# Designing a minibinder for ATP synthase subunit delta

The target is ATP synthase subunit delta from Thiotrichaceae, possibly just one domain of it. Its binding site is mostly helical, with some loop, and mixes nonpolar side chains with polar and charged ones. The binder is a 68-residue minibinder with two helices.

Target sequence: MELATLARPYAEALFELAVETDNLTQWSNLIEFLSVVTSSPELEEITRNPQVDKETLLKFLWELCQEGCCQQTELSAEFEKQAENLIQTLVENDRLLAVAEIAKQYELLKAKQEAYVSVEVTSTYAVRAPQKAELIKMLEKRYGKKVNVNITIDRSLMGGWLIRANDQLIDLSVRGRLENMAVELQG

Starting binder: SESRRRISVEFFRLLGEFIKKYRRAVAELRREAGGMSPEELRRAERRIFARELREALRRLIELLRRNQ

In silico complex, binder last:
């Protein structure tokens, strides 16, 4: 079974918890730190040694996280308990070698959640690079986030723009204005 | 078992030594950190952590090999 498949349930569960508790950055710091530590060949050798029981390994990893990742940030007791539980689950299920992939998938989910609004723009005419740059600036100001813009052409708009983002539709086309006028006149 | 308890005691003794060395090195870095951005400082601290951790892990591996 590939590491990506083993990692997916952990990454998804961690991401859901991070959103629910508003701890996206704190979990990012922790999982990235664990990824670096657990990728070490020295730690891999230690984890495979039968003289090292899982309780010792858990306490060791948790102490490293507290020292290397968590001391510069005020962290709630709830977060610390959840973090210790995550490490315990990974140790108990022999999933430490999947941690790097868990971190990768978590960061992809986090980036999607935080950084970008996907915006579909339908234009009557081709959009030149300066116009696209101005459109992106305006959309980023409107949404307060970076935008990922996909532009398609539809001459039936008769001029203007159709902008779709999240659950909102902003119809600035001539076609839309004419359609709204016709509806209002018919009652 | 007594062997696992003895190994656990040694693990946490070496961990304590690692923490002291790491904190000392970070304190020295911060005293000399004029002109570093917060990001540069964080990267330098992580390099210190990785260096000291590798040393501690090598000592733990030696301990384990002696107690086969």

All structures and binding changes here are a computational model's predictions, not observations. Each candidate is made by editing the reference, the best binder so far, and is compared with it. The starting binder is the first reference.

## Positions facing target E42 and I46

What happens with R58K and L64I, both in helix 2? The candidate is a poorer predicted binder. Binder R58 forms a salt bridge with target E42, which lysine only grazes. Binder L64 rests against target I46, N49 and V52, while isoleucine, branching closer to the backbone, just brushes them and Q51. Both edits preserve the chemical class but loosen the fit, and either could be responsible.

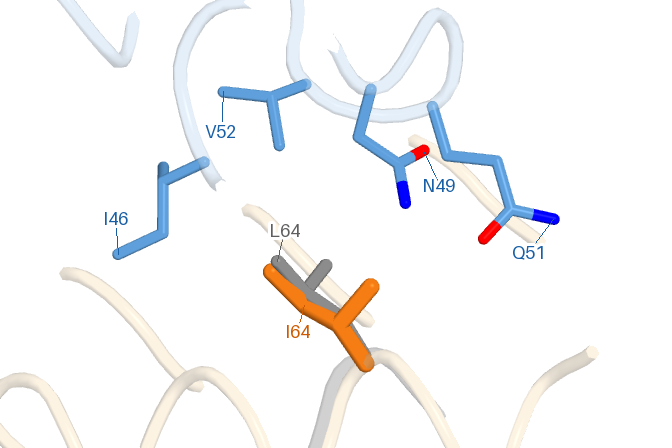
L64I beside target I46, N49, Q51 and V52, with the old side chain gray, the new one orange and target residues blue. In every panel, a dashed line is a polar contact in that particular model; the description keeps to bonds found in a majority of the models.

How do L60D and L64M fare in the same helix? They give a far poorer predicted binder, with no reliable pose to inspect. In the reference, binder L60 lies against target I46 and F60. Aspartate would put a charge on that nonpolar surface, a likely problem, although the flexible methionine at binder position 64 may contribute.

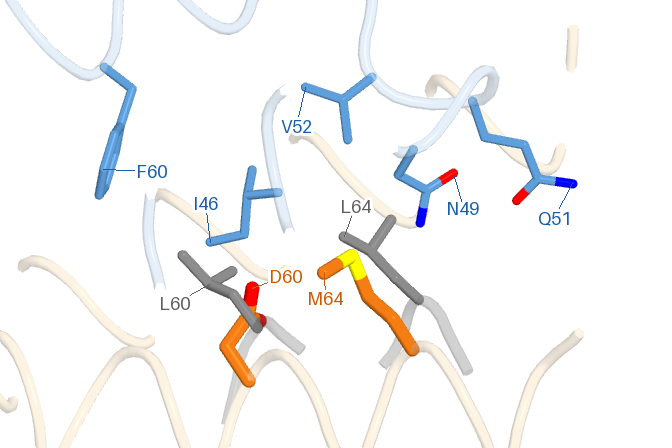
L64M and L60D with target I46, N49, Q51, V52 and F60.

What about L57D, one turn earlier? This is a far poorer predicted binder. The binder's leucine touches target E42, L43, I46 and F60, whereas aspartate keeps only E42 and I46. It probably suffers both from covering less nonpolar surface and from placing a negative charge beside a glutamate. A new salt bridge between binder R46 and target E32 does not compensate.

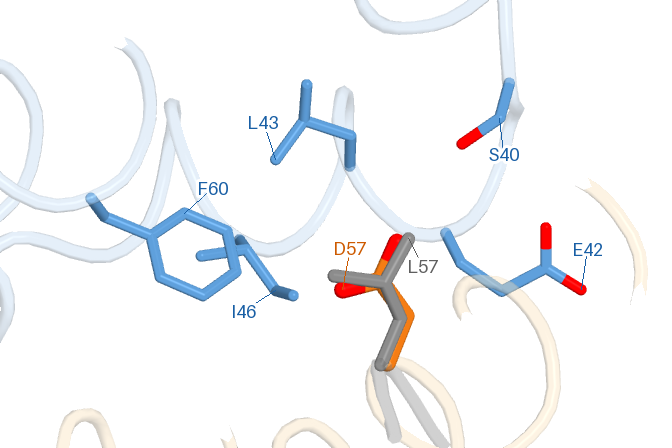
L57D with target S40, E42, L43, I46 and F60.

## The rim around target Q71 and Q72

What does E45I do, earlier in helix 2? It makes a better predicted binder and becomes the reference. The binder's glutamate hydrogen-bonds to target Q72, and isoleucine leans against that residue instead. Elsewhere, binder S3 gains a hydrogen bond to target Q51, binder Y22 gains one to the backbone of target G68, and binder L15 reaches target L64, while binder F49 leaves target E67. Shedding a charge near an acidic surface may help the whole binder settle.

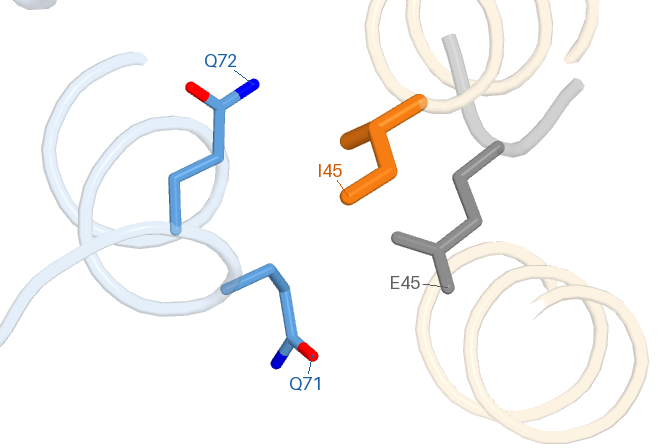
E45I with target Q71 and Q72.

Where do I45N and the tail edit Q68L lead? The candidate is about as good a predicted binder as the reference, so I45 stays. Asparagine only skims target F33, Q71 and Q72, and binder position 68 hardly meets the target with either side chain. Binder Y22 loses its hydrogen bond, and binder R42 no longer rests on target Q72. Unless the edits offset each other, binder position 45 seems not to require a nonpolar residue.

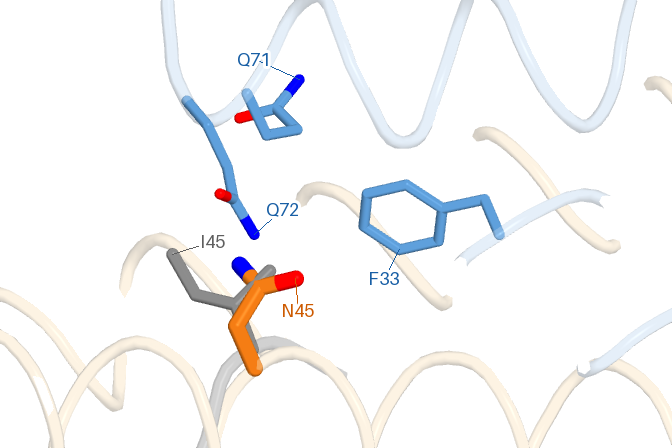
I45N with target F33, Q71 and Q72.

What comes of R30T in helix 1 with R46F in helix 2? A poorer predicted binder results. Binder R30 hydrogen-bonds to the backbone of target Q71, while the shorter threonine finds no lasting contact. At binder position 46, a salt bridge to target E32 gives way to ring contact with target F33. The hydrogen bonds from binder S3 and Y22 also vanish. Long, positive side chains may suit this rim, but the two edits cannot be judged separately.

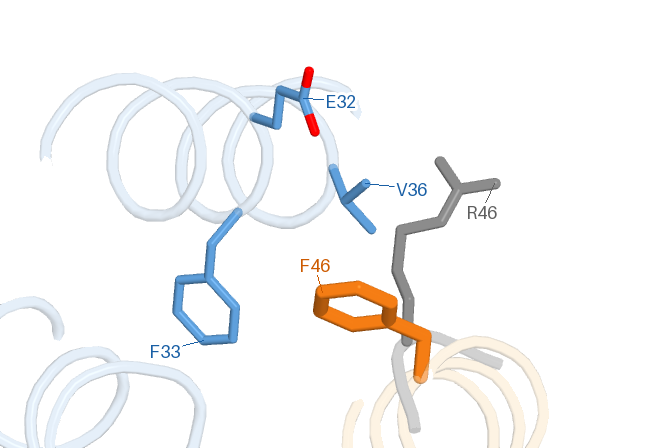
R46F with target E32, F33 and V36.

## The middle of the site and its border

How does L60E fare in helix 2? It is a far poorer predicted binder, and the model cannot place it with confidence. This single edit isolates binder position 60, where leucine covers target I46 and F60. Together with the earlier aspartate candidate, it suggests that an acid of either length is too costly to strip of water and bury here.

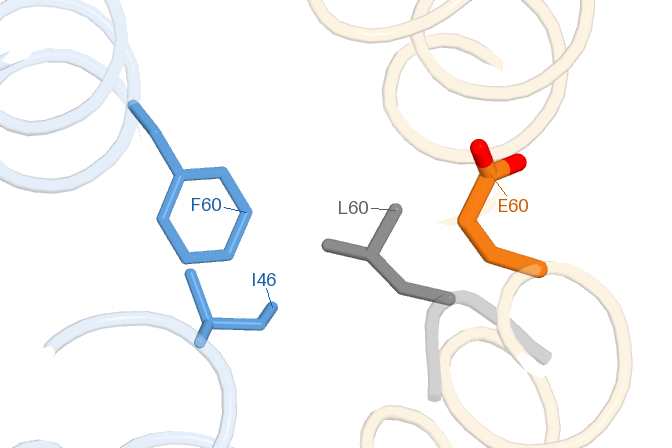
L60E with target I46 and F60.

And L53I, in the same helix? The candidate is neither a better nor a poorer predicted binder to any clear degree, and L53 stays. Both side chains sit against target V37 and L64. This nonpolar patch apparently accepts either branching pattern at the same size.

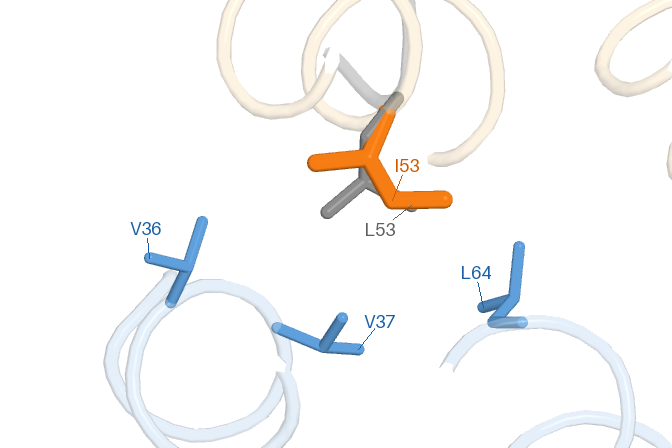
L53I with target V36, V37 and L64.

What does I45Y bring at the rim? It yields a poorer predicted binder. Tyrosine barely reaches target Q72, against which isoleucine fits, and binder Y22 loses touch with target G68 and Q71. The large ring may unsettle this end of the interface. Taken together, the variants suggest that binder position 45 prefers a compact, uncharged side chain.

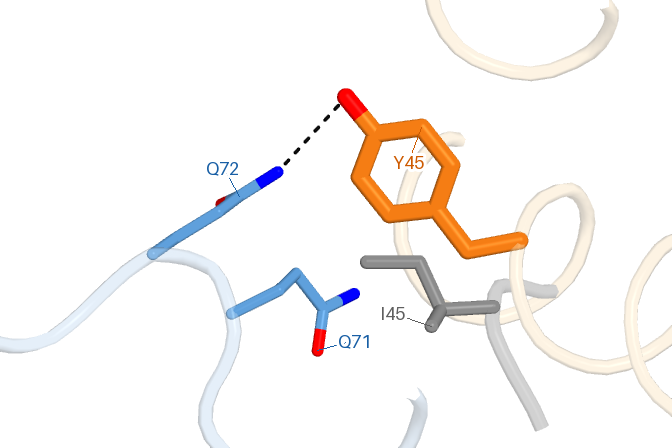
I45Y with target Q71 and Q72.

What is the effect of L15F, in helix 1? The edit produces a poorer predicted binder. Phenylalanine meets the same target residues as leucine, F60, E63 and L64, so the local contacts do not explain the result. Farther away, binder S3 and R4 lose contacts with target Q51 and binder Y22 loses its hydrogen bond, though binder L64 gains a backbone hydrogen bond to target Q51. The extra bulk may shift helix 1.

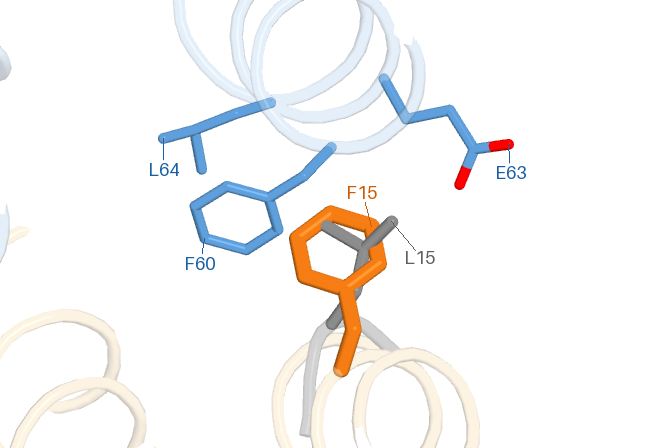
L15F with target F60, E63 and L64.

## The target-facing side of helix 2

How does the interface respond to F49H? The result is a far poorer predicted binder. Binder F49 spans target F33, V36, V37, L64 and G68, but histidine retains only F33. Contacts from binder Y22 and V26 to target Q71 disappear too. A smaller, more polar ring seems unable to fill this broad nonpolar hollow.

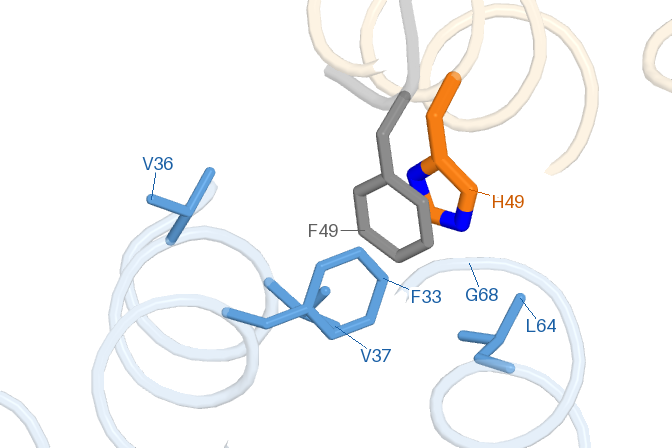
F49H with target F33, V36, V37, L64 and G68.

What follows from L57K? This candidate is a far poorer predicted binder, with no trustworthy pose. In the reference, the leucine contacts target E42, L43 and F60. Lysine might seem a natural partner for that glutamate, yet both charge signs have now fared badly at binder position 57. The nonpolar neighbors probably set the requirement.

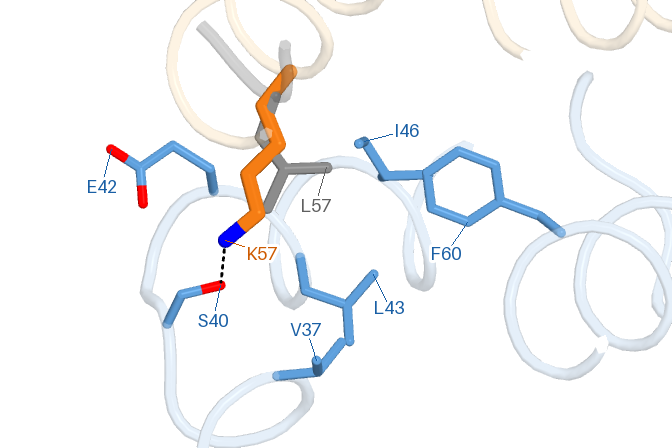
L57K with target V37, S40, E42, L43, I46 and F60.

What about R42Y, toward the start of the helix? It gives a poorer predicted binder. The arginine forms a salt bridge with target E32 and lies along target Q72, while tyrosine holds no stable contact. Binder S3 and Y22 lose their hydrogen bonds, and binder L15 slips off target L64. This single edit suggests that the acidic rim rewards arginine's charge and reach.

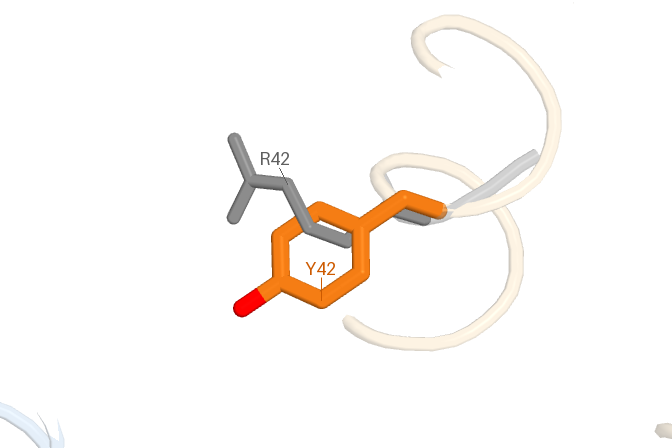
R42Y, with the old binder laid onto the new pose and no target residue near enough to draw.

How do F49Y and R58Y perform together? They leave an about equally good predicted binder, and neither is kept. Binder Y49 still covers target F33, V36, V37 and G68, and hydrogen-bonds to the backbone of target L64. Binder Y58 rests on and hydrogen-bonds to target E42, which the arginine in this reference scarcely touches. Meanwhile, binder Y22 comes away from target G68 and Q71, so gains and losses may cancel. Unlike histidine, tyrosine seems large enough for binder position 49.

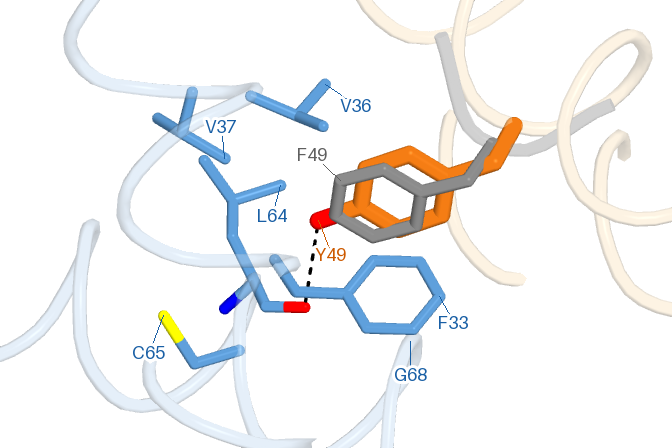
F49Y with target F33, V36, V37, L64, C65 and G68.

## Across both helices

What do Y22F in helix 1 and L57F in helix 2 produce? The candidate is a better predicted binder, and both edits enter the reference. Binder F22 keeps the ring contacts with target E67, G68 and Q71, without the hydrogen bond. Binder F57 keeps target E42 and F60 and trades L43 for V37, S40 and I46. Binder R42 also gains a backbone hydrogen bond to target Q72, and binder L53 reaches target V36. Wider nonpolar coverage is a plausible reason, but neither edit can be credited alone.

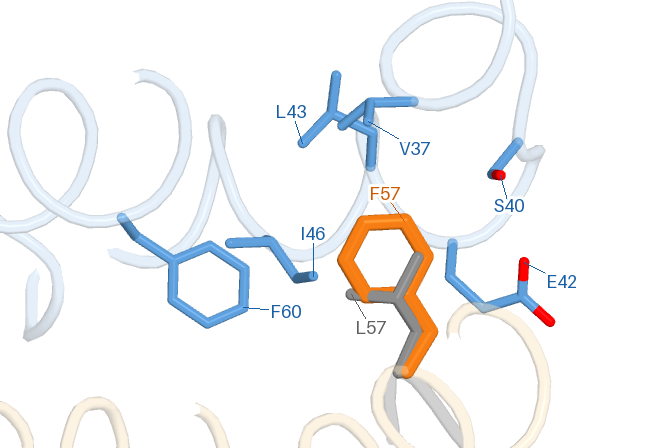
L57F with target V37, S40, E42, L43, I46 and F60.

Where do L15D in helix 1 and R65S in helix 2 leave the design? It becomes a far poorer predicted binder, and its pose is too uncertain to read. In the reference, binder L15 sits on target F60, E63 and L64, and binder R65 forms a salt bridge with target E45. Aspartate would bring a negative charge onto nonpolar surface beside a glutamate, and serine cannot form a salt bridge. Both could hurt.

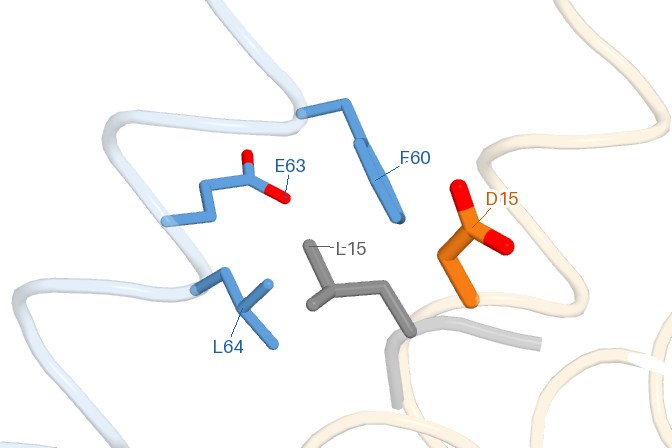
L15D with target F60, E63 and L64.

What happens with R46H and F57L, both in helix 2? This is about as good a predicted binder as the reference, which stays. Histidine gives up the salt bridge to target E32 but still touches it, meets target F33 and hydrogen-bonds to target Q72. Leucine returns to target E42, L43 and F60. Binder R42 and N67 lose their backbone hydrogen bonds to the target. Either leucine serves about as well as phenylalanine, or histidine makes up the difference.

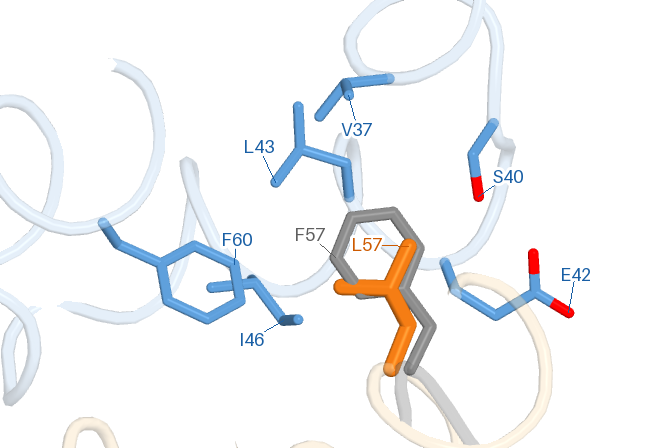
F57L with target V37, S40, E42, L43, I46 and F60.

## What the target wants

The best design carries Y22F, E45I and L57F. It is a far better predicted binder than the starting sequence, with a confidently modelled interface.

Best binder: SESRRRISVEFFRLLGEFIKKFRRAVAELRREAGGMSPEELRRAIRRIFARELREAFRRLIELLRRNQ

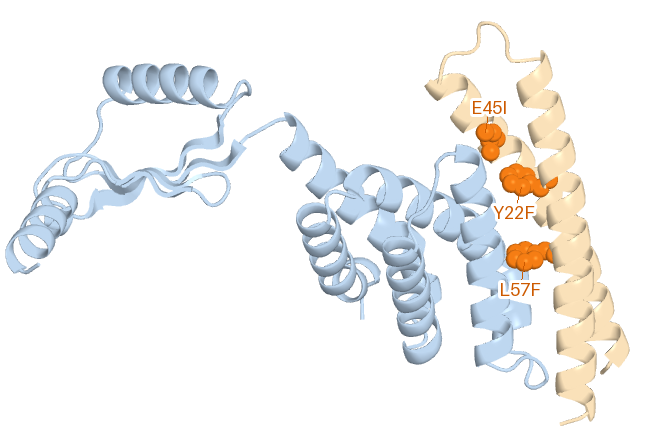
The whole final complex, with the target pale blue, the binder pale orange and side chains that differ from the start as orange spheres.

The predictions favor a continuous nonpolar face over target F33, V36, V37, I46, F60 and L64. On the binder, that means a large aromatic ring at 49, leucine or isoleucine at 53, phenylalanine or leucine at 57, and leucine at 60. At 15, leucine is preferred to phenylalanine. Binder F11, F12, F22 and L64 extend this face in the model, though none is tested alone.

Around the rim, the predictions favor a compact, uncharged residue at binder position 45 and arginine at 42, facing target E32. Binder R23, R46 and R65 pair with target E67, E32 and E45, respectively, but their individual worth is unsettled. Above all, the predictions argue against either charge at binder position 57, an acid at 60 and probably at 15, and a small polar ring at 49. Extra bulk at 15 or 45 is also best avoided.